Antibody Fv variants against a Flp pilus-assembly TadG-like protein

The binder covers a surface where a short, acidic helix lies beside a strand with exposed backbone, bordered by loops and part of another strand. The target is a Flp pilus-assembly TadG-like N-terminal domain-containing protein from an Actinomycetota bacterium. All structures and binding effects here are predicted by computation, not measured at the bench.

Target sequence: MITWTAVALLAVVSIADYARDRSADVRARVVADSIAVAAVLDPENAETVAQANGATVREMTQSGDMHGNTCVEVQVGAVSHRACAEMLTPTLDD

Starting antibody Fv: VH: EVQLQQSGAELVRPGALVKLSCKASGFTITNHRMHWVKQRPEQGLEWIGWINPGNGKTIYDPRFRGKASITADTSSNTAYLQLSSLTSEDAAVYYCATSKPGTHSPPDYWGQGTTLTVSA VL: DIQMTQSPSSLFASLGGKVTITCKASQDVFYALAWFQHKPGKGPRLLIHYASDLYPGIPSRFSGSGSGRDYSFSISNLEPEDIATYYCLQHGPLLTFGGGTKLEIK

The two are predicted to dock like this:
Amino acid sequence: MITWTAVALLAVVSIADYARDRSADVRARVVADSIAVAAVLDPENAETVAQANGATVREMTQSGDMHGNTCVEVQVGAVSHRACAEMLTPTLDD
Amino acid sequence: EVQLQQSGAELVRPGALVKLSCKASGFTITNHRMHWVKQRPEQGLEWIGWINPGNGKTIYDPRFRGKASITADTSSNTAYLQLSSLTSEDAAVYYCATSKPGTHSPPDYWGQGTTLTVSA
Amino acid sequence: DIQMTQSPSSLFASLGGKVTITCKASQDVFYALAWFQHKPGKGPRLLIHYASDLYPGIPSRFSGSGSGRDYSFSISNLEPEDIATYYCLQHGPLLTFGGGTKLEIK
């Protein structure tokens, strides 16, 4: 399960030429997390966020009531990553 | 068994309006995008647009805005393509097809096609 | 507006041979590229999606590759049933077909 807070932490670091291959993997993970989060609110958002990030949504599954658990498989360049998100902040939390 | 059954051939006059149908069986259209595609004789395939019957969203290729209107009737599990102000350029075979929403999946199941002829 | 340039427009080949068809996009399509077979009187048949993934039930003599703007489709060990018109399709937010390639076998 990936939380909103975990998405922010994944944006942090890259190092040199070792990071070029690893930064592609990191970028794919960050992009996939963002798409999963966007899809929780409305599955149709996944394509829009993917397009904005140069990515392609290859798979999507939703489970739980009211789209609470959304998983995507996203291709970013030659790398694919699976990410899941759920709604952790109720709309009535105000 | 997934099937898309399209309505029969149509012969219409210029300036008229026509509504083509695509009835789905083996799946519920509310869980899919329903596409329409045009093929003119000796020419290639042109994507017109899709509807997601589950939420009512439609997307059209800009070349077909004002010409095409895609609708769906979830109770009859049927998608429709309406073409207005018909001209000879609209004479073509029209296909319906399905794909999954939320992904970048291409249309994978196709109907048999409906031939539209426009004659004075 | 993504434009797809498909080459060649027509192709002659021999049984048992191999052919290659290309599509070039006006911009990156990020692997959202499919290949279809179309025969008269029938709906198009999906062969390859996501650039290189064989659609279930399609023989492995069909293959695809590519990235960015440049994509290729090949048929090996050609059979008489492969006589058809082949189309690429970019399947991003708006869909665009290539112009098609008519394959004939001599």

Numbering is sequential along each chain and follows no antibody scheme. At the start, heavy-chain Arg33 forms salt bridges with target Glu44 and Glu47 on the helix. Heavy-chain Thr103 and His104 lie against the strand at target Val57, and the light chain covers the area around target Thr56 and Arg58. Each variant is made from the baseline, the best design so far, and compared with it.

Light-chain Phe30Gln + Tyr31Phe, both in CDR-L1, is predicted to destabilize the complex. Position 30 keeps its contact with target Gly54 and its backbone hydrogen bond to target Thr56. Position 31 still meets target Gln75 but loses target Gly77. A new backbone hydrogen bond between heavy-chain Gly102 and target Glu47 apparently does not compensate.

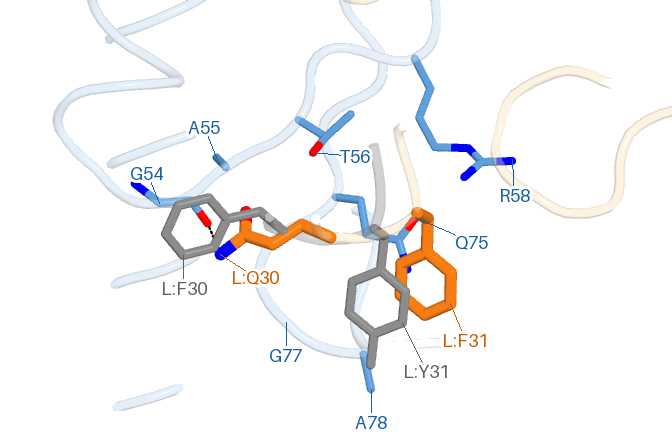
Light-chain Phe30Gln + Tyr31Phe near target Gly54, Thr56, Gln75 and Gly77, with old side chains gray, new ones orange and target residues blue. The close-ups each come from a single predicted structure, whose polar contacts are dashed; the description keeps to bonds found in a majority of the models.

With heavy-chain Gly102Phe + light-chain Phe30Asp + Tyr31Lys, predicted binding is greatly reduced. Heavy-chain Gly102, in CDR-H3, only grazes the target helix and strand, while the two light-chain rings rest against target loops. The variant has no reliable placement, so the cost of swapping those rings for charges is only a possible explanation.

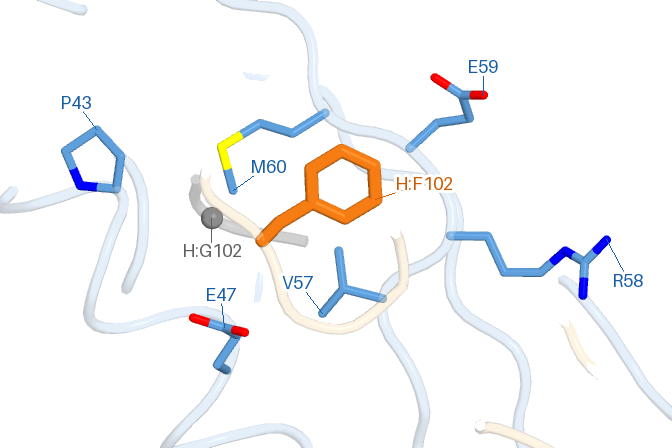
Heavy-chain Gly102Phe overlaid on the baseline pose, near target Pro43, Glu47 and Met60.

Light-chain Phe30Ser + Ala32Ile reduces predicted binding. It removes the ring beside target Gly54 and adds bulk where alanine just reaches target Thr56. The new contacts are too uncertain to show which edit matters.

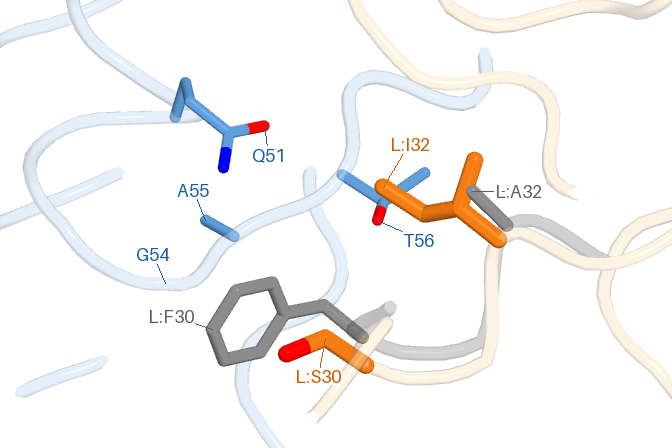
Light-chain Phe30Ser + Ala32Ile overlaid on the baseline pose, near target Gly54 and Thr56.

Heavy-chain Arg33Asn + Gly102Ile + light-chain Tyr50Gln is predicted to destabilize the complex severely. No dependable pose emerges. Plausibly, neutral asparagine cannot replace the salt bridges to target Glu44 and Glu47, and glutamine lacks the broad face that tyrosine presents to target Thr56 and Arg58.

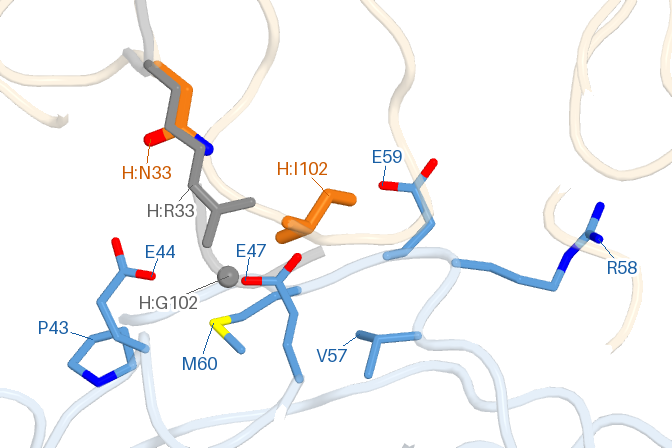
Heavy-chain Arg33Asn + Gly102Ile overlaid on the baseline pose, near target Glu44, Glu47 and Met60.

Heavy-chain Gly102Met is predicted to stabilize the complex and becomes the baseline. Where glycine hardly reaches the surface, methionine settles against target Pro43, Glu44 and Met60. Heavy-chain His104 also gains contact with target Gln51. The flexible, nonpolar side chain probably fills unused space between helix and strand.

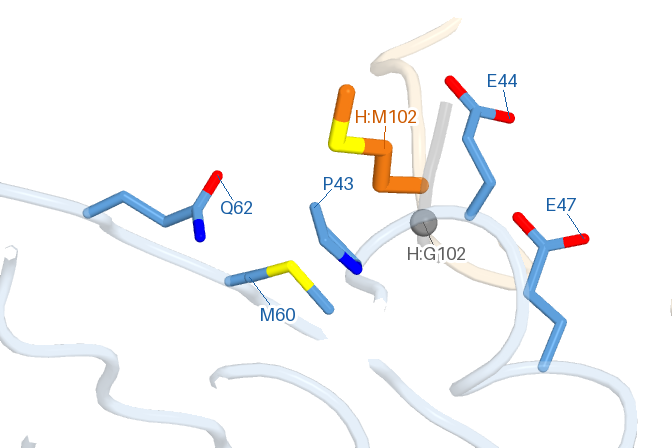
Heavy-chain Gly102Met beside target Pro43, Glu44 and Met60.

For heavy-chain Arg33Glu + light-chain Ala32Ile + Gly92Pro, predicted binding falls sharply. The variant cannot be placed reliably, but reversing the charge that pairs with target Glu47 would be expected to cause repulsion. The light-chain edits, at positions that only skim target Thr56 and Gln51, may add crowding or backbone strain.

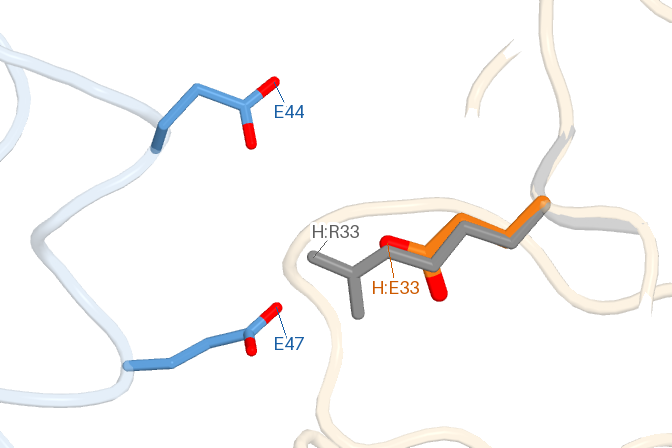
Heavy-chain Arg33Glu overlaid on the baseline pose, near target Glu44 and Glu47.

Light-chain Tyr31Phe alone reduces predicted binding. Without its hydroxyl the ring still meets target Gln75, Gly77 and Ala78, and the backbone of heavy-chain Met102 gains a hydrogen bond to target Glu47. The hydroxyl seems useful, though the contacts do not show why.

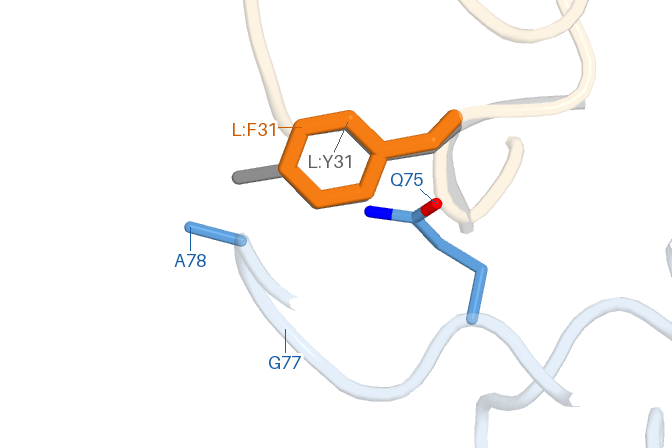
Light-chain Tyr31Phe beside target Gln75, Gly77 and Ala78.

Heavy-chain His104Asp is predicted to destabilize the complex strongly. Histidine sits against target Glu47, Gln51, Thr56 and Val57. Aspartate preserves the hydrogen bonds to the target Val57 backbone, but loses packing with target Gln51 and Val57 and brings a negative charge near target Glu47. A baseline salt bridge between heavy-chain Lys57 and target Glu44 also disappears. Repulsion and poorer packing probably both contribute.

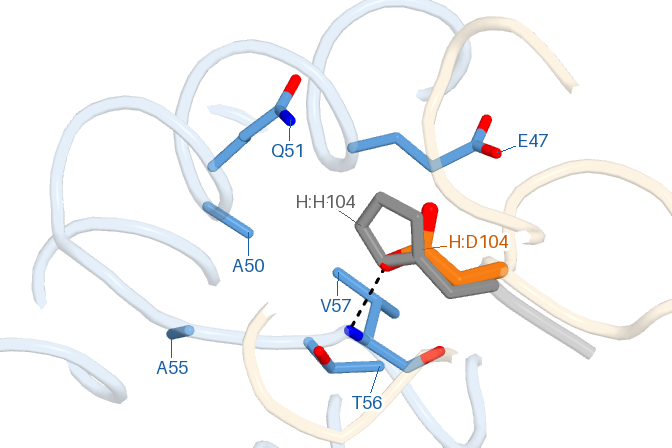
Heavy-chain His104Asp among target Glu47, Gln51, Thr56 and Val57.

Heavy-chain Thr103Gln + light-chain Phe30Ile greatly reduces predicted binding. Glutamine adds hydrogen bonds to the backbone of target Arg58 and Met60, and isoleucine adds packing with target Ala55, Thr56 and Gln75. However, position 103 stops packing against target Arg58, heavy-chain Lys57 loses its salt bridge, and heavy-chain His104 leaves target Gln51. These losses may outweigh the local gains.

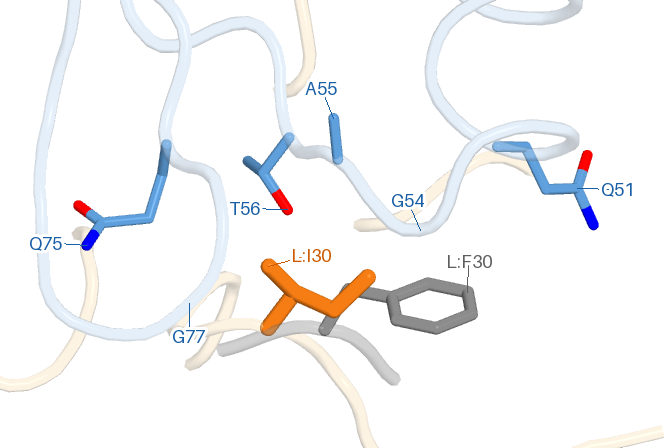
Light-chain Phe30Ile beside target Gly54, Ala55, Thr56 and Gln75.

With heavy-chain Thr103Val + light-chain Pro93Asn, predicted binding is improved, and both edits join the baseline. Valine keeps threonine's contacts with target Val57, Arg58 and Glu59 and adds target Met60, while asparagine in CDR-L3 largely gives up proline's contact with target Gln51. A methyl in place of a hydroxyl may suit the nonpolar parts of the strand, but neither edit is tested alone.

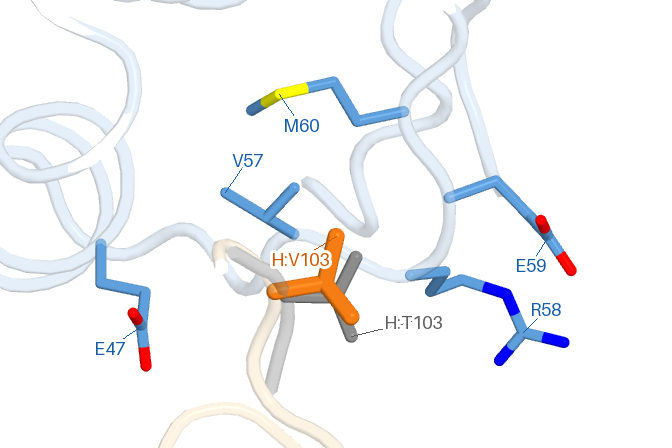
Heavy-chain Thr103Val along target Val57, Arg58, Glu59 and Met60.

Light-chain Phe30Leu + Asp53Gly is predicted to destabilize the complex markedly. Its bound arrangement is uncertain. Leucine replaces the ring beside target Gly54, and glycine removes the CDR-L2 carboxylate that pairs with target Arg58, a likely cost.

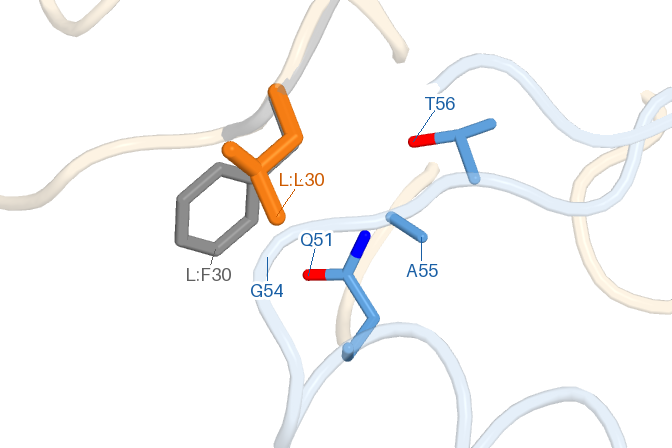
Light-chain Phe30Leu overlaid on the baseline pose, near target Gly54 and Thr56.

Light-chain Phe30Leu by itself reduces predicted binding. The target Gly54 contact and the backbone hydrogen bond to target Thr56 both persist, leaving the loss unexplained. The drop is smaller than in the preceding variant, which suggests that removing the acid at light-chain position 53 carries its own penalty.

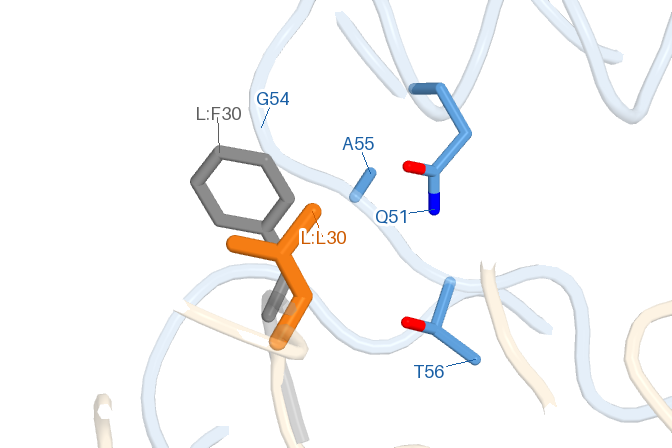
Light-chain Phe30Leu beside target Gly54, Ala55 and Thr56.

Heavy-chain Asn55Ile + His104Phe + light-chain Ala32Val leaves predicted binding much reduced, with no trustworthy pose. In the baseline, heavy-chain Asn55 hydrogen-bonds to target Glu44, and heavy-chain His104 to the backbone of target Glu47 and Val57. Their replacements cannot form side-chain hydrogen bonds, which may explain part of the loss.

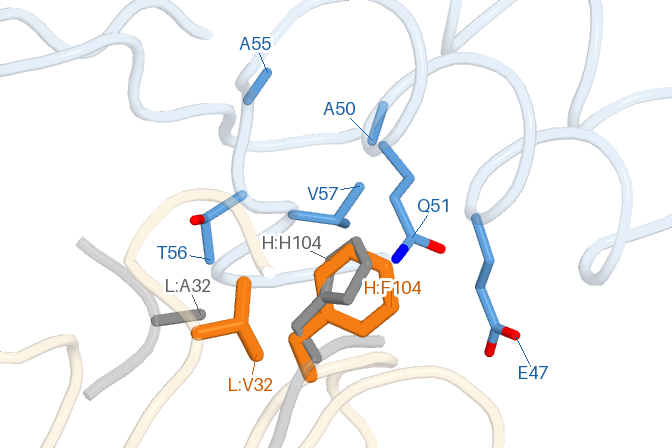
Heavy-chain His104Phe + light-chain Ala32Val near target Glu47, Thr56 and Val57.

Heavy-chain Met102Tyr + His104Lys + light-chain Tyr50Gln is predicted to destabilize the complex greatly. The new contacts cannot be established. The edits alter the side chain facing target Pro43 and Met60 and remove two rings that meet target Thr56. Lysine's charge might suit target Glu47, but it does not rescue this combination.

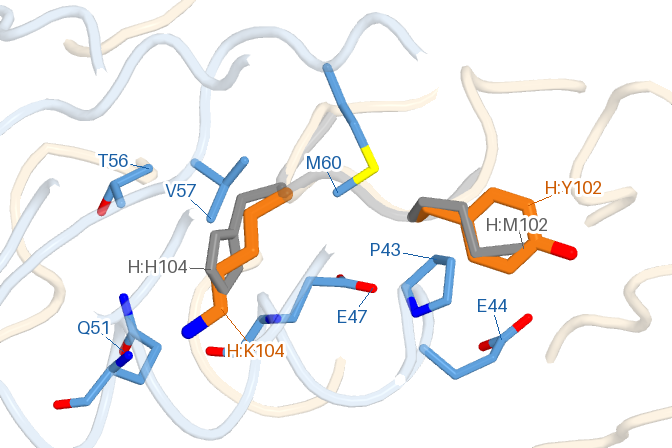
Heavy-chain Met102Tyr + His104Lys overlaid on the baseline pose, near target Pro43, Glu47, Thr56 and Met60.

Heavy-chain His104Asp, now on the baseline carrying heavy-chain Val103, sharply reduces predicted binding. The hydrogen bonds to target Val57 survive, but packing shrinks to target Thr56 and the carboxylate again lies near target Glu47. Backbone pairing appears insufficient when the side chain is mismatched.

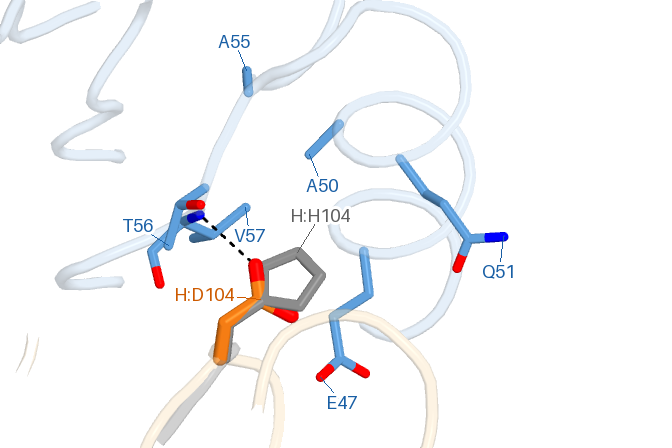
Heavy-chain His104Asp near target Glu47, Gln51, Thr56 and Val57.

Heavy-chain Met102Tyr + light-chain Asp53Glu + Leu94Ile is predicted to stabilize the complex, and all three edits are carried forward. Tyrosine covers target Pro43, Glu44 and Met60 as methionine does, and glutamate keeps the salt bridge to target Arg58. Light-chain position 94 makes no lasting target contact before or after, though neighboring light-chain Asn93 now rests against target Gln51. A broader ring, a longer acid or a shifted loop could each help, and their effects are not separated.

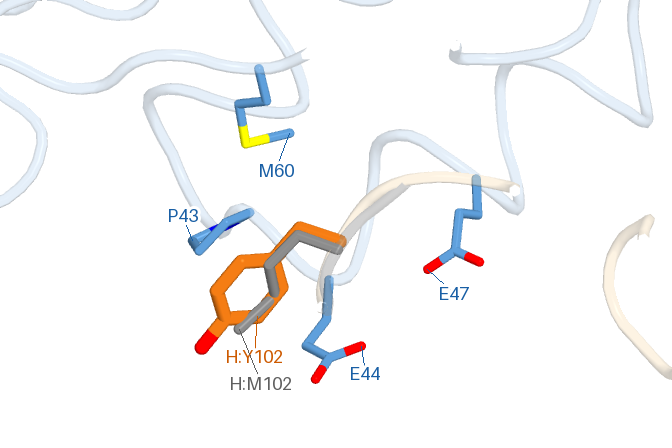
Heavy-chain Met102Tyr beside target Pro43, Glu44 and Met60.

With heavy-chain Lys100Asp + Tyr102Ile + His104Asn, predicted binding is severely reduced. No convincing pose is found. Aspartate reverses the charge that pairs with target Glu59, and the other edits remove two rings from the surface between helix and strand, so both charge matching and packing probably suffer.

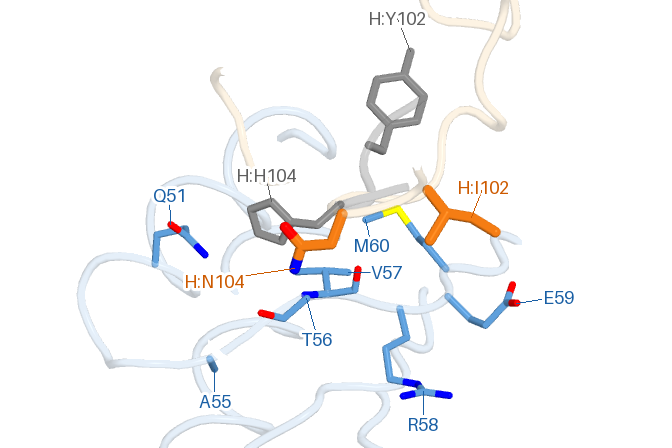
Heavy-chain Tyr102Ile + His104Asn overlaid on the baseline pose, near target Gln51, Val57 and Met60.

Heavy-chain Val103Tyr + His104Ser + light-chain Asn93Arg is predicted to destabilize the complex strongly. Tyrosine reaches the same strand residues as valine. Serine makes backbone hydrogen bonds with target Glu47 and Val57 but loses all of histidine's packing, a likely source of the drop. Light-chain position 93 shifts from target Gln51 to Glu47, and heavy-chain Lys57 loses its salt bridge to target Glu44.

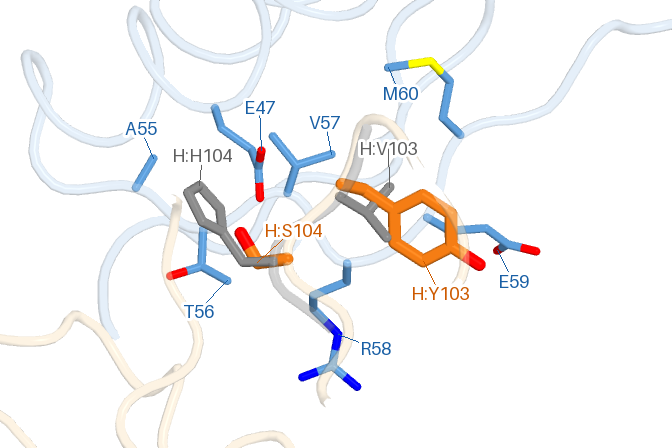
Heavy-chain Val103Tyr + His104Ser near target Glu47, Val57, Arg58 and Met60.

The best design overall carries heavy-chain Gly102Tyr + Thr103Val + light-chain Asp53Glu + Pro93Asn + Leu94Ile. Its predicted binding is greatly improved over the start, and its interface is modelled with confidence.

Final antibody Fv: VH: EVQLQQSGAELVRPGALVKLSCKASGFTITNHRMHWVKQRPEQGLEWIGWINPGNGKTIYDPRFRGKASITADTSSNTAYLQLSSLTSEDAAVYYCATSKPYVHSPPDYWGQGTTLTVSA VL: DIQMTQSPSSLFASLGGKVTITCKASQDVFYALAWFQHKPGKGPRLLIHYASELYPGIPSRFSGSGSGRDYSFSISNLEPEDIATYYCLQHGNILTFGGGTKLEIK

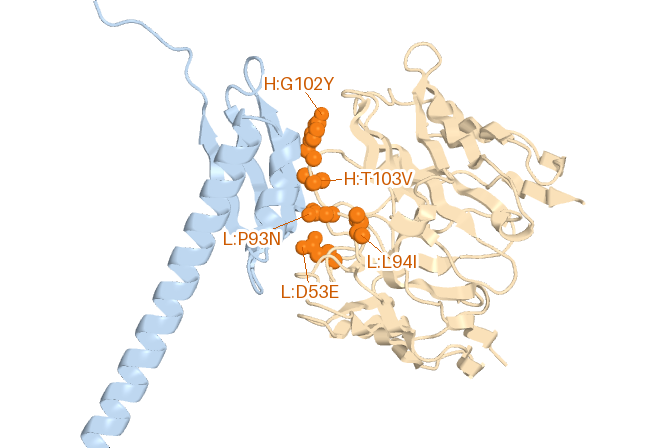
The whole final complex, with the target pale blue, the binder pale orange and side chains that differ from the start as orange spheres.

The predictions favor a binder whose CDR-H3 fills the surface between the target's helix and strand. Heavy-chain position 102 does well with methionine or, alongside other edits, tyrosine against target Pro43, Glu44 and Met60. Compact valine suits heavy-chain position 103. Heavy-chain position 104 favors histidine, which combines packing with hydrogen bonds to the target Val57 backbone. Every variant replacing it fares much worse, although only aspartate is tested alone.

Around this center, the predictions favor complementary charges: heavy-chain Arg33, Lys57 and Lys100 facing the target's Glu44, Glu47 and Glu59, and an acid at light-chain position 53 facing target Arg58. Heavy-chain Asn52 and Asn55 add hydrogen bonds to target Glu44, while light-chain Phe30, Tyr31 and Tyr50 provide aromatic cover for the adjoining loops and strands. The changes to avoid, by these predictions, are placing acids near the target's glutamates, removing salt bridges, replacing the light-chain rings and dropping the hydroxyl of light-chain Tyr31.